# Designing a minibinder against a DUF433 protein

The target is a DUF433 domain-containing protein from Chloroflexota.

Target sequence: MLKQFKPSDLVVEVVNGEPYKYYPLGEHVVMAPGVCGGRPTFKYTRLEVEIVLVDLKAGYSIDDVIVDFQRSNLTKEAVQEAIDLAQEAFLTSSKSALPAAV

Starting binder sequence: SLFARLSPEDQRLLRRIVNDVLEELNDQGNPPTEKEFVAEVRKALQEHPDLWRKVEGYSFDELRELIYGVFGGRPPDFRDDLQ

All structures and binding effects described here are predicted by computation rather than measured in a laboratory.

## Helix 4, the loops and the middle of helix 1

The first variant makes two substitutions in the binder, P31L and F71Y. P31 lies in a loop with no lasting target contact, while F71, on helix 4, grazes target E48 and I51. Together the substitutions improve predicted affinity, and this variant becomes the baseline, the design on which further changes are made. Y71 rests against target I51, and L31 just reaches target R46. A closer fit between the aromatic ring and the hydrophobic isoleucine may help, but neither substitution is tested alone.

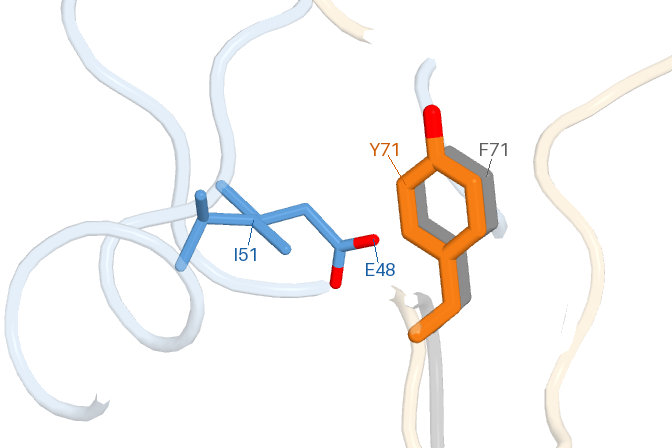
F71Y beside target E48 and I51, with the old side chain in gray, the new one in orange and target residues in blue. Here and below, any dashes link polar atoms that lie close in one sampled model; the text follows the consensus of the predictions, so the two can differ.

E23L changes a glutamate on binder helix 1 that lies against target T45 and R71 and hydrogen-bonds to target S72 and the backbone of R46. The E23L form is predicted to perform far worse than the baseline and is dropped. No reliable binding pose emerges. Leucine's side chain cannot accept hydrogen bonds, which suggests that this site needs polar contacts as well as packing.

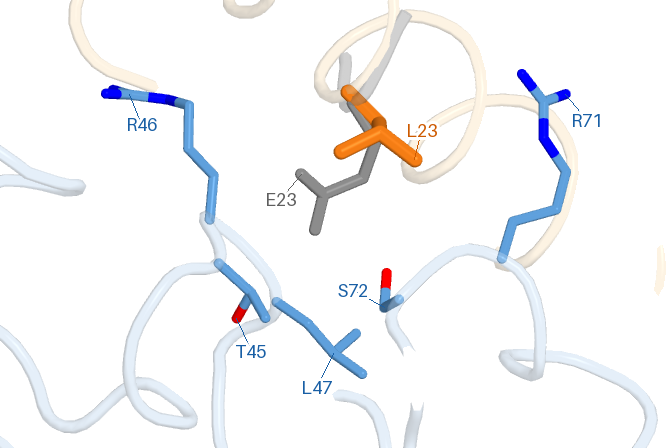
E23L with target T45, R46, L47, R71 and S72.

Next come N26D and D77W. Binder N26, on helix 1, touches and hydrogen-bonds to target R46. Binder D77, in a loop, forms a salt bridge with that arginine and hydrogen-bonds to the backbone of target C36 and G37. In this variant the modelled interaction is weakened, so the baseline stands. D26 gains a salt bridge with target R46, and binder Y71 and P76 pick up contacts, but W77 only leans on target C36. Losing the polar bonds of D77 may outweigh those gains, although the two substitutions cannot be judged separately.

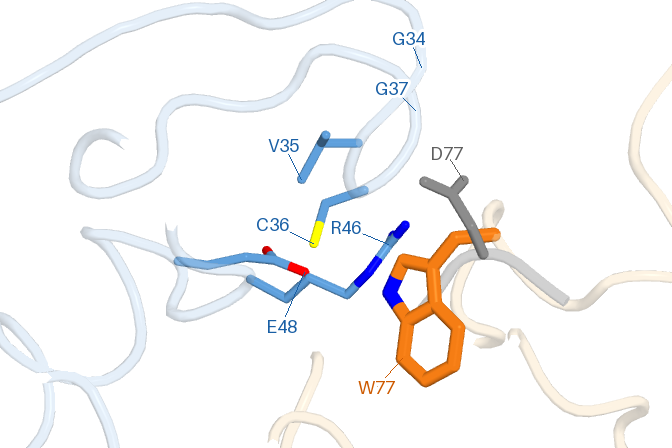
D77W with target G34 to G37, R46 and E48.

## The early turns of helix 1 and the loop near the C-terminus

R15M replaces a helix 1 arginine that packs against target I51, V54 and D55 and forms a salt bridge with D55. With R15M introduced, predicted affinity falls sharply, and the arginine is retained. M15 still covers target I51 and V54, but the salt bridge is gone, as is the one between binder D77 and target R46. The site appears to use both parts of arginine: the hydrocarbon stem for the hydrophobic residues and the charged tip for the aspartate.

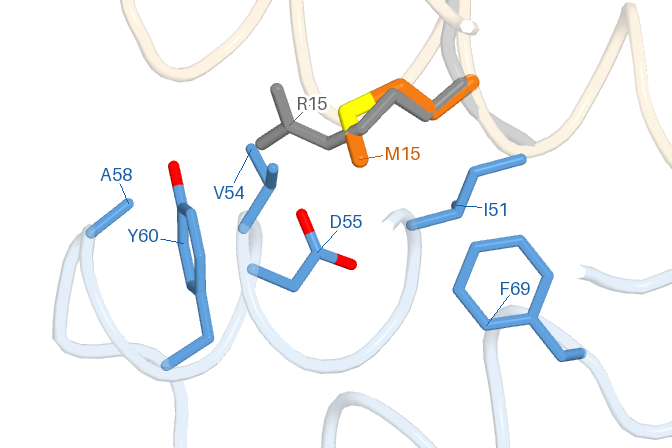
R15M with target residues including I51, V54 and D55.

The binder is next altered by P8R, near the start of helix 1, where proline offers only a backbone hydrogen bond to target Y60. Its predicted grip tightens, and P8R joins the baseline. R8 keeps that bond, packs against target A58 and Y60, and hydrogen-bonds to the A58 backbone. The longer reach of arginine probably explains the gain, which comes even though binder D77 loses its bond to target G37.

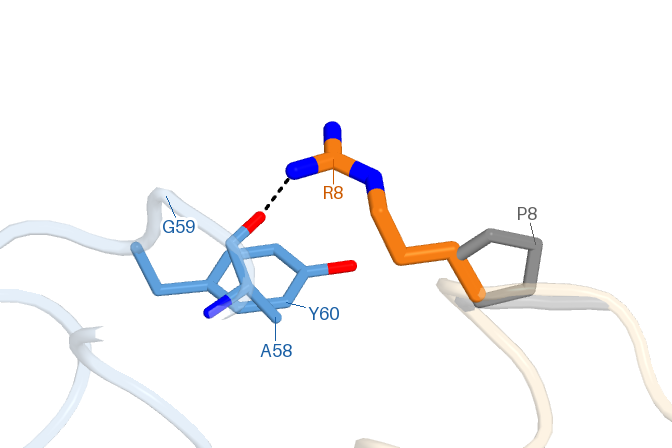
P8R with target A58, G59 and Y60.

A broader variant combines E9R, E23L, R74Y and D77I. On helix 1, E9 hydrogen-bonds to target Y60, and E23 to target R46 and S72. In the loop, R74 pairs with target E48 and E50 while lying against the like-charged target R39, and D77 holds target C36 and R46. The variant is predicted to associate far less readily than the baseline and is discarded. It has no dependable pose. E23L is very damaging by itself and could account for this, so little can be concluded about the other substitutions.

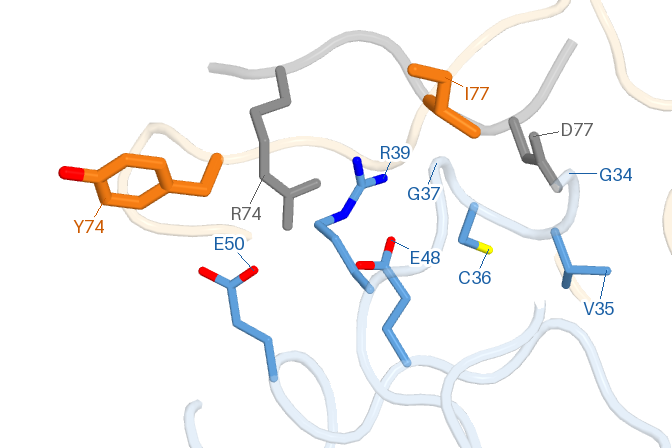
D77I and R74Y with target G34 to G37, R39, E48 and E50.

R8L, E9N, R15L and R74T also arrive together. The old residues contact target A58 and Y60 (from R8), Y60 (from E9), I51, V54 and D55 (from R15), and R39, E48 and E50 (from R74). The set greatly weakens predicted affinity and is not kept. The binder cannot be placed with confidence. Since leucine, like methionine, has no charge to offer target D55, R15L is a plausible contributor.

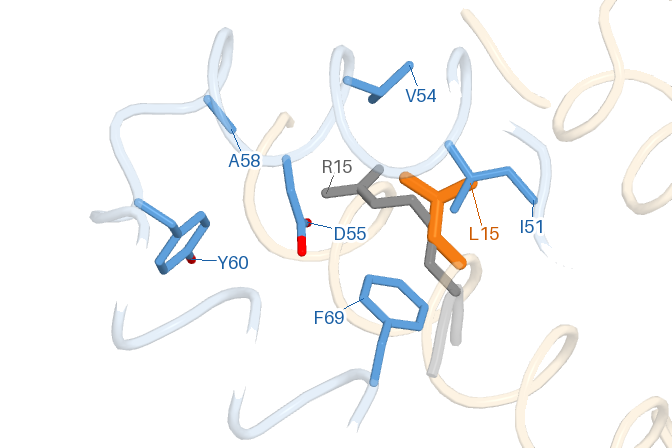
R15L with target residues including I51, V54 and D55.

## Along the polar face of helix 1

N19Q lengthens a helix 1 side chain that touches target F69 and hydrogen-bonds to target S72. The N19Q form is predicted to perform on a par with the baseline, which keeps N19. Q19 bonds to the backbone of target R46 instead and lies against target L47 and F69, while binder E23 and E24 add contacts nearby. One hydrogen bond seems to stand in for another, and the extra contacts bring no clear benefit.

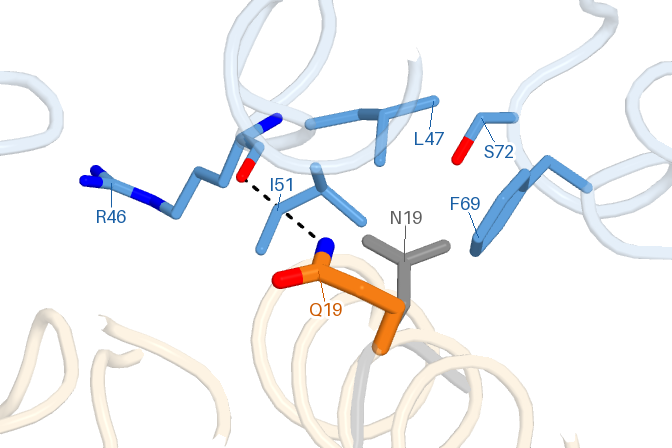
N19Q with target R46, L47, I51, F69 and S72.

The next variant carries R12N, D20V, E24W and N26Y, all on helix 1. Binder R12 lies on target Y60 and forms salt bridges with target D64 and D68. Binder D20 touches target R71, E24 pairs with its charge, and N26 bonds to target R46. The computed interaction is greatly weakened, leaving the baseline unchanged. No trustworthy pose is found. Removing charge pairs at two separate places along the helix is a likely cause, though no single substitution can be blamed.

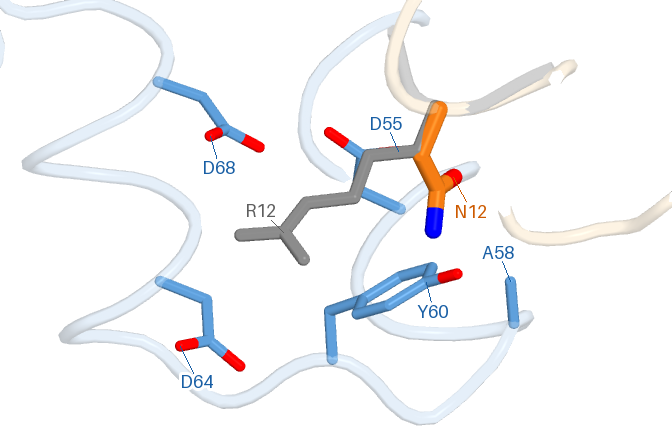
R12N, laid onto the earlier design's pose, with target D55, A58, Y60, D64 and D68.

R8Y exchanges the binder arginine that contacts target A58 and Y60 for an aromatic residue. With tyrosine in place, predicted affinity falls, so R8 stays. Y8 keeps only the backbone hydrogen bond to target Y60, the same contact proline made. Bulk alone is apparently insufficient here, and arginine's flexible chain and hydrogen-bonding tip seem better able to reach target A58.

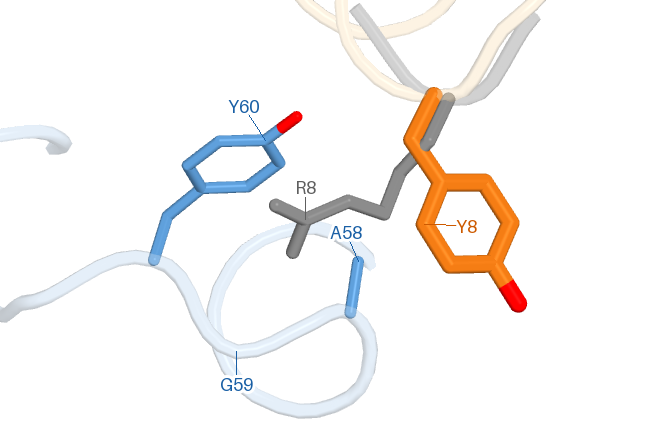
R8Y with target A58, G59 and Y60.

## Charged positions in the loop and helix 1

The binder is now altered by E9D, N26A, R74M and L82P. E9 and N26 touch and hydrogen-bond to target Y60 and R46, respectively. R74 pairs with target E48 and E50 beside target R39, and the loop residue L82 has no lasting contact. The predicted grip tightens, and all four substitutions enter the baseline.

M74 packs against target R39, and the backbones of binder M74 and P75 both hydrogen-bond to that residue. D9 bonds to target Y60 through its side chain and backbone, A26 only brushes target R46, and P82 remains out of steady contact. Elsewhere, binder R12 settles against target D68, and D77 regains its bond to target G37 while losing its salt bridge to target R46. Relieving repulsion with target R39 may be worth more than the salt bridges R74 gives up, but this variant does not isolate that effect.

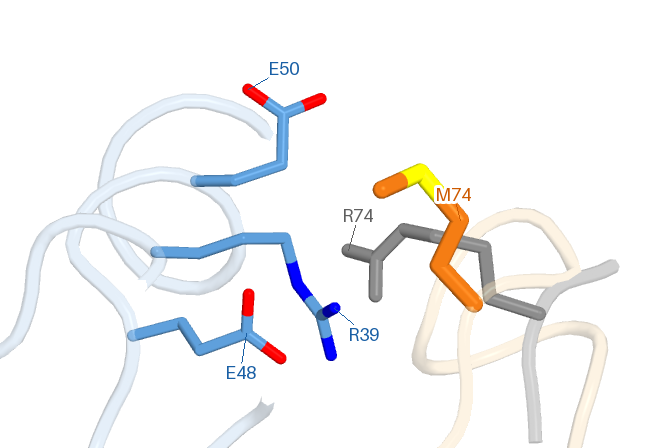
R74M with target R39, E48 and E50.

Another combination is R12P, R15E, L31V and M74R. Binder R12 and R15 supply the salt bridges to target D64, D68 and D55, L31 grazes target R46, and M74 lies against target R39. This variant is expected to associate far less readily than the baseline and is set aside. It yields no reliable pose, but general chemistry suggests reasons: proline within a helix disrupts backbone hydrogen bonding, and glutamate at position 15 would face the like charge of target D55.

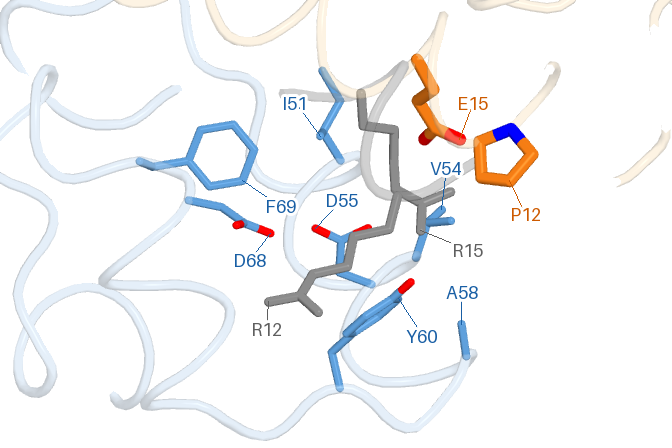
R15E and R12P with target residues including I51, D55, Y60 and D68.

E23D keeps the charge but shortens the side chain that touches target T45, R46 and R71 and bonds to target S72 and the R46 backbone. It greatly weakens predicted affinity and is rejected. D23 retains only the bond to target S72. Binder N19 also loses touch with target L47, E24 loses its salt bridge to target R71, and M74 its hydrogen bond to target R39. Taken with E23L, this suggests that the site requires both a carboxylate and the length of glutamate.

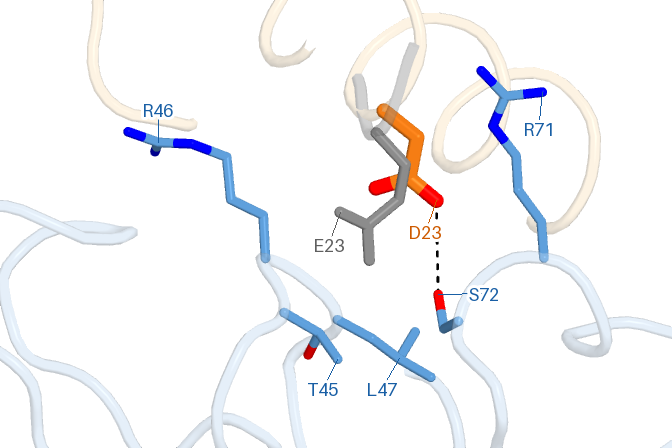
E23D with target T45, R46, L47, R71 and S72.

R8K, R15K, E23H and D27E span helix 1. R8 contacts target A58 and Y60, R15 contacts target I51, V54 and D55, E23 bonds to target R46 and S72, and D27 pairs with target R71. This form is predicted to perform far worse than the baseline and is dropped. Its position on the target is uncertain. Given the other results at position 23, histidine is a likely culprit, and whether the charge-preserving substitutions would be tolerated alone remains open.

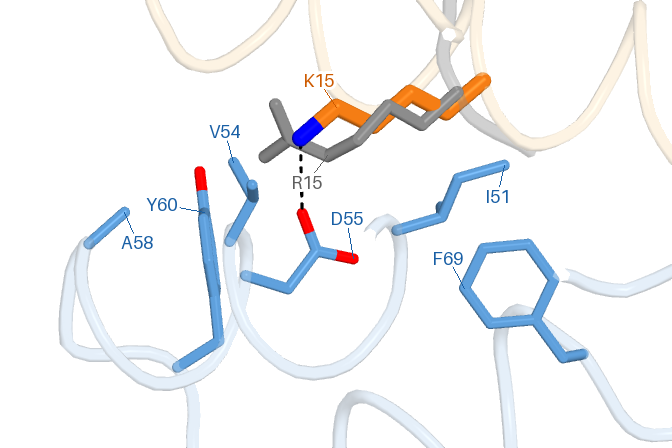
R15K with target residues including I51, V54 and D55.

R12L changes only the binder arginine that lies against target Y60 and pairs with target D64 and D68. In this variant the modelled interaction is severely weakened, and R12 is kept. No convincing pose remains. Leucine might pack against a tyrosine, but it cannot complement the aspartates, so positive charge and reach probably matter here.

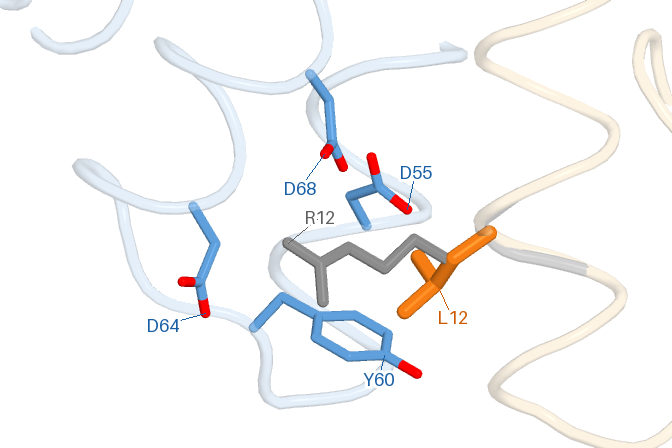
R12L, laid onto the earlier design's pose, with target Y60, D55, D64 and D68.

## Position 23 and the periphery

E23D is next paired with K43A. Binder E23 sits among target T45, R46, R71 and S72, whereas K43, on helix 2, has no lasting target contact. With both introduced, predicted affinity falls steeply, and neither is adopted. D23 again holds only target S72, A43 makes no steady contact, and binder D9, R12 and N19 lose some of their contacts. The shortened side chain at position 23 is probably explanation enough.

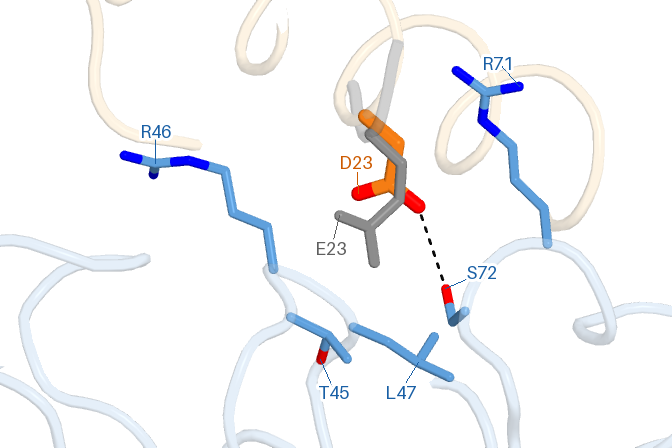
E23D, in the variant that also carries K43A, with target T45, R46, L47, R71 and S72.

The binder is then altered by E23D and M74R, replacing the same glutamate along with the loop methionine that rests on target R39. Its predicted grip loosens greatly, so the baseline holds. D23 bonds only to target S72. R74 recovers the salt bridges to target E48 and E50 but again sits near the positive target R39. Binder D77 regains its salt bridge to target R46, while P75 and D77 lose hydrogen bonds to target R39 and G37, respectively. The restored salt bridges apparently cannot make up for the loss of E23.

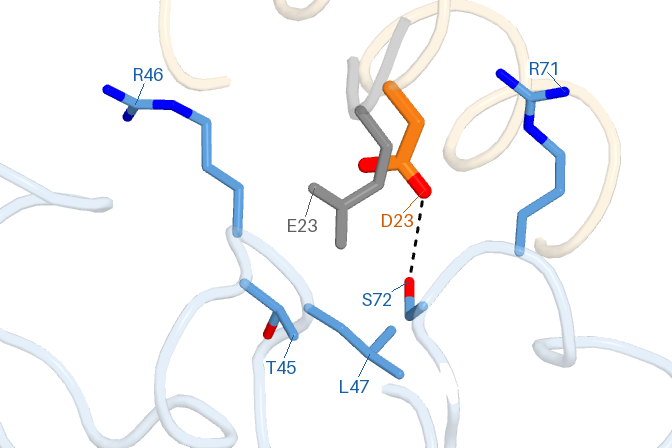
E23D, in the variant that also carries M74R, with target T45, R46, L47, R71 and S72.

G57N changes a binder loop residue with no persistent target contact. The variant is predicted to associate about as readily as the baseline, which keeps G57. N57 likewise stays clear of the target, which probably explains the neutral result. Binder D9 loses its backbone bond to target Y60 at no evident cost.

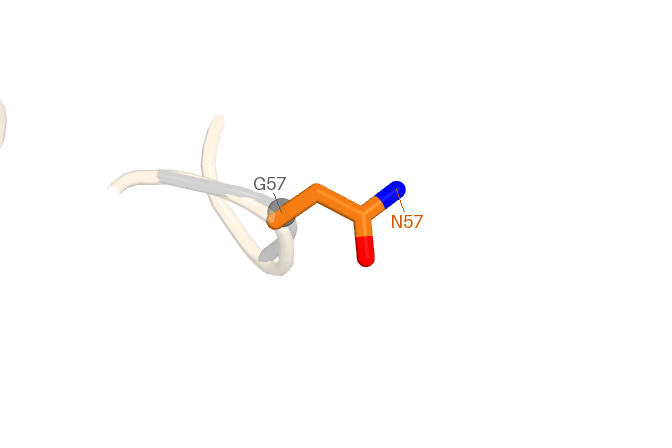
G57N, with no target residue close enough to be drawn.

## What the target asks of a binder

The best design overall carries P8R, E9D, N26A, P31L, F71Y, R74M and L82P. It is predicted to bind far better than the starting design, and its interface is modelled with confidence.

Final binder sequence: SLFARLSRDDQRLLRRIVNDVLEELADQGNLPTEKEFVAEVRKALQEHPDLWRKVEGYSFDELRELIYGVYGGMPPDFRDDPQ

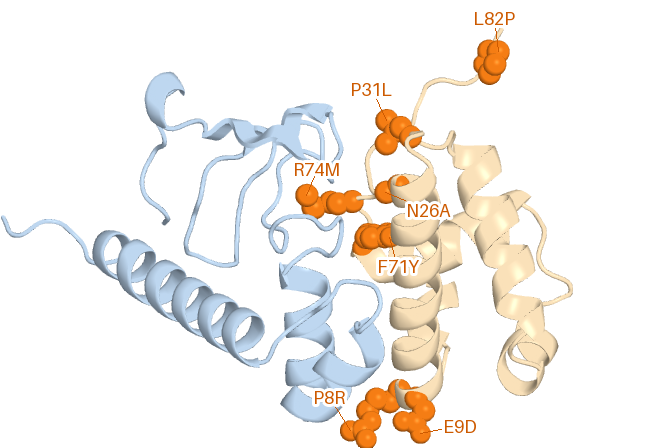
The whole final complex, with the target in pale blue, the binder in pale orange and side chains that differ from the start as orange spheres.

The predictions favor a binder whose helix 1 carries the interface with long, charged side chains. Arginine suits position 8, reaching target A58 and Y60, position 12, pairing with target D64 and D68, and position 15, covering target I51 and V54 while pairing with D55. Glutamate at position 23 reaches both target S72 and the R46 backbone. Single substitutions support each of these choices, and they also show that position 19 accepts either asparagine or glutamine.

Other preferences are less certain because they come from combined substitutions. The favored design has acidic residues at positions 24 and 27 facing target R71, tyrosine at 71 against target I51, an uncharged methionine at 74 beside target R39, and aspartate at 77 bonding to the backbone of target C36 and G37.

The predictions argue against trading the helix 1 arginines for hydrophobic or aromatic residues, and against shortening or neutralizing E23. More tentatively, they disfavor proline at position 12 and like charges next to target D55 or R39.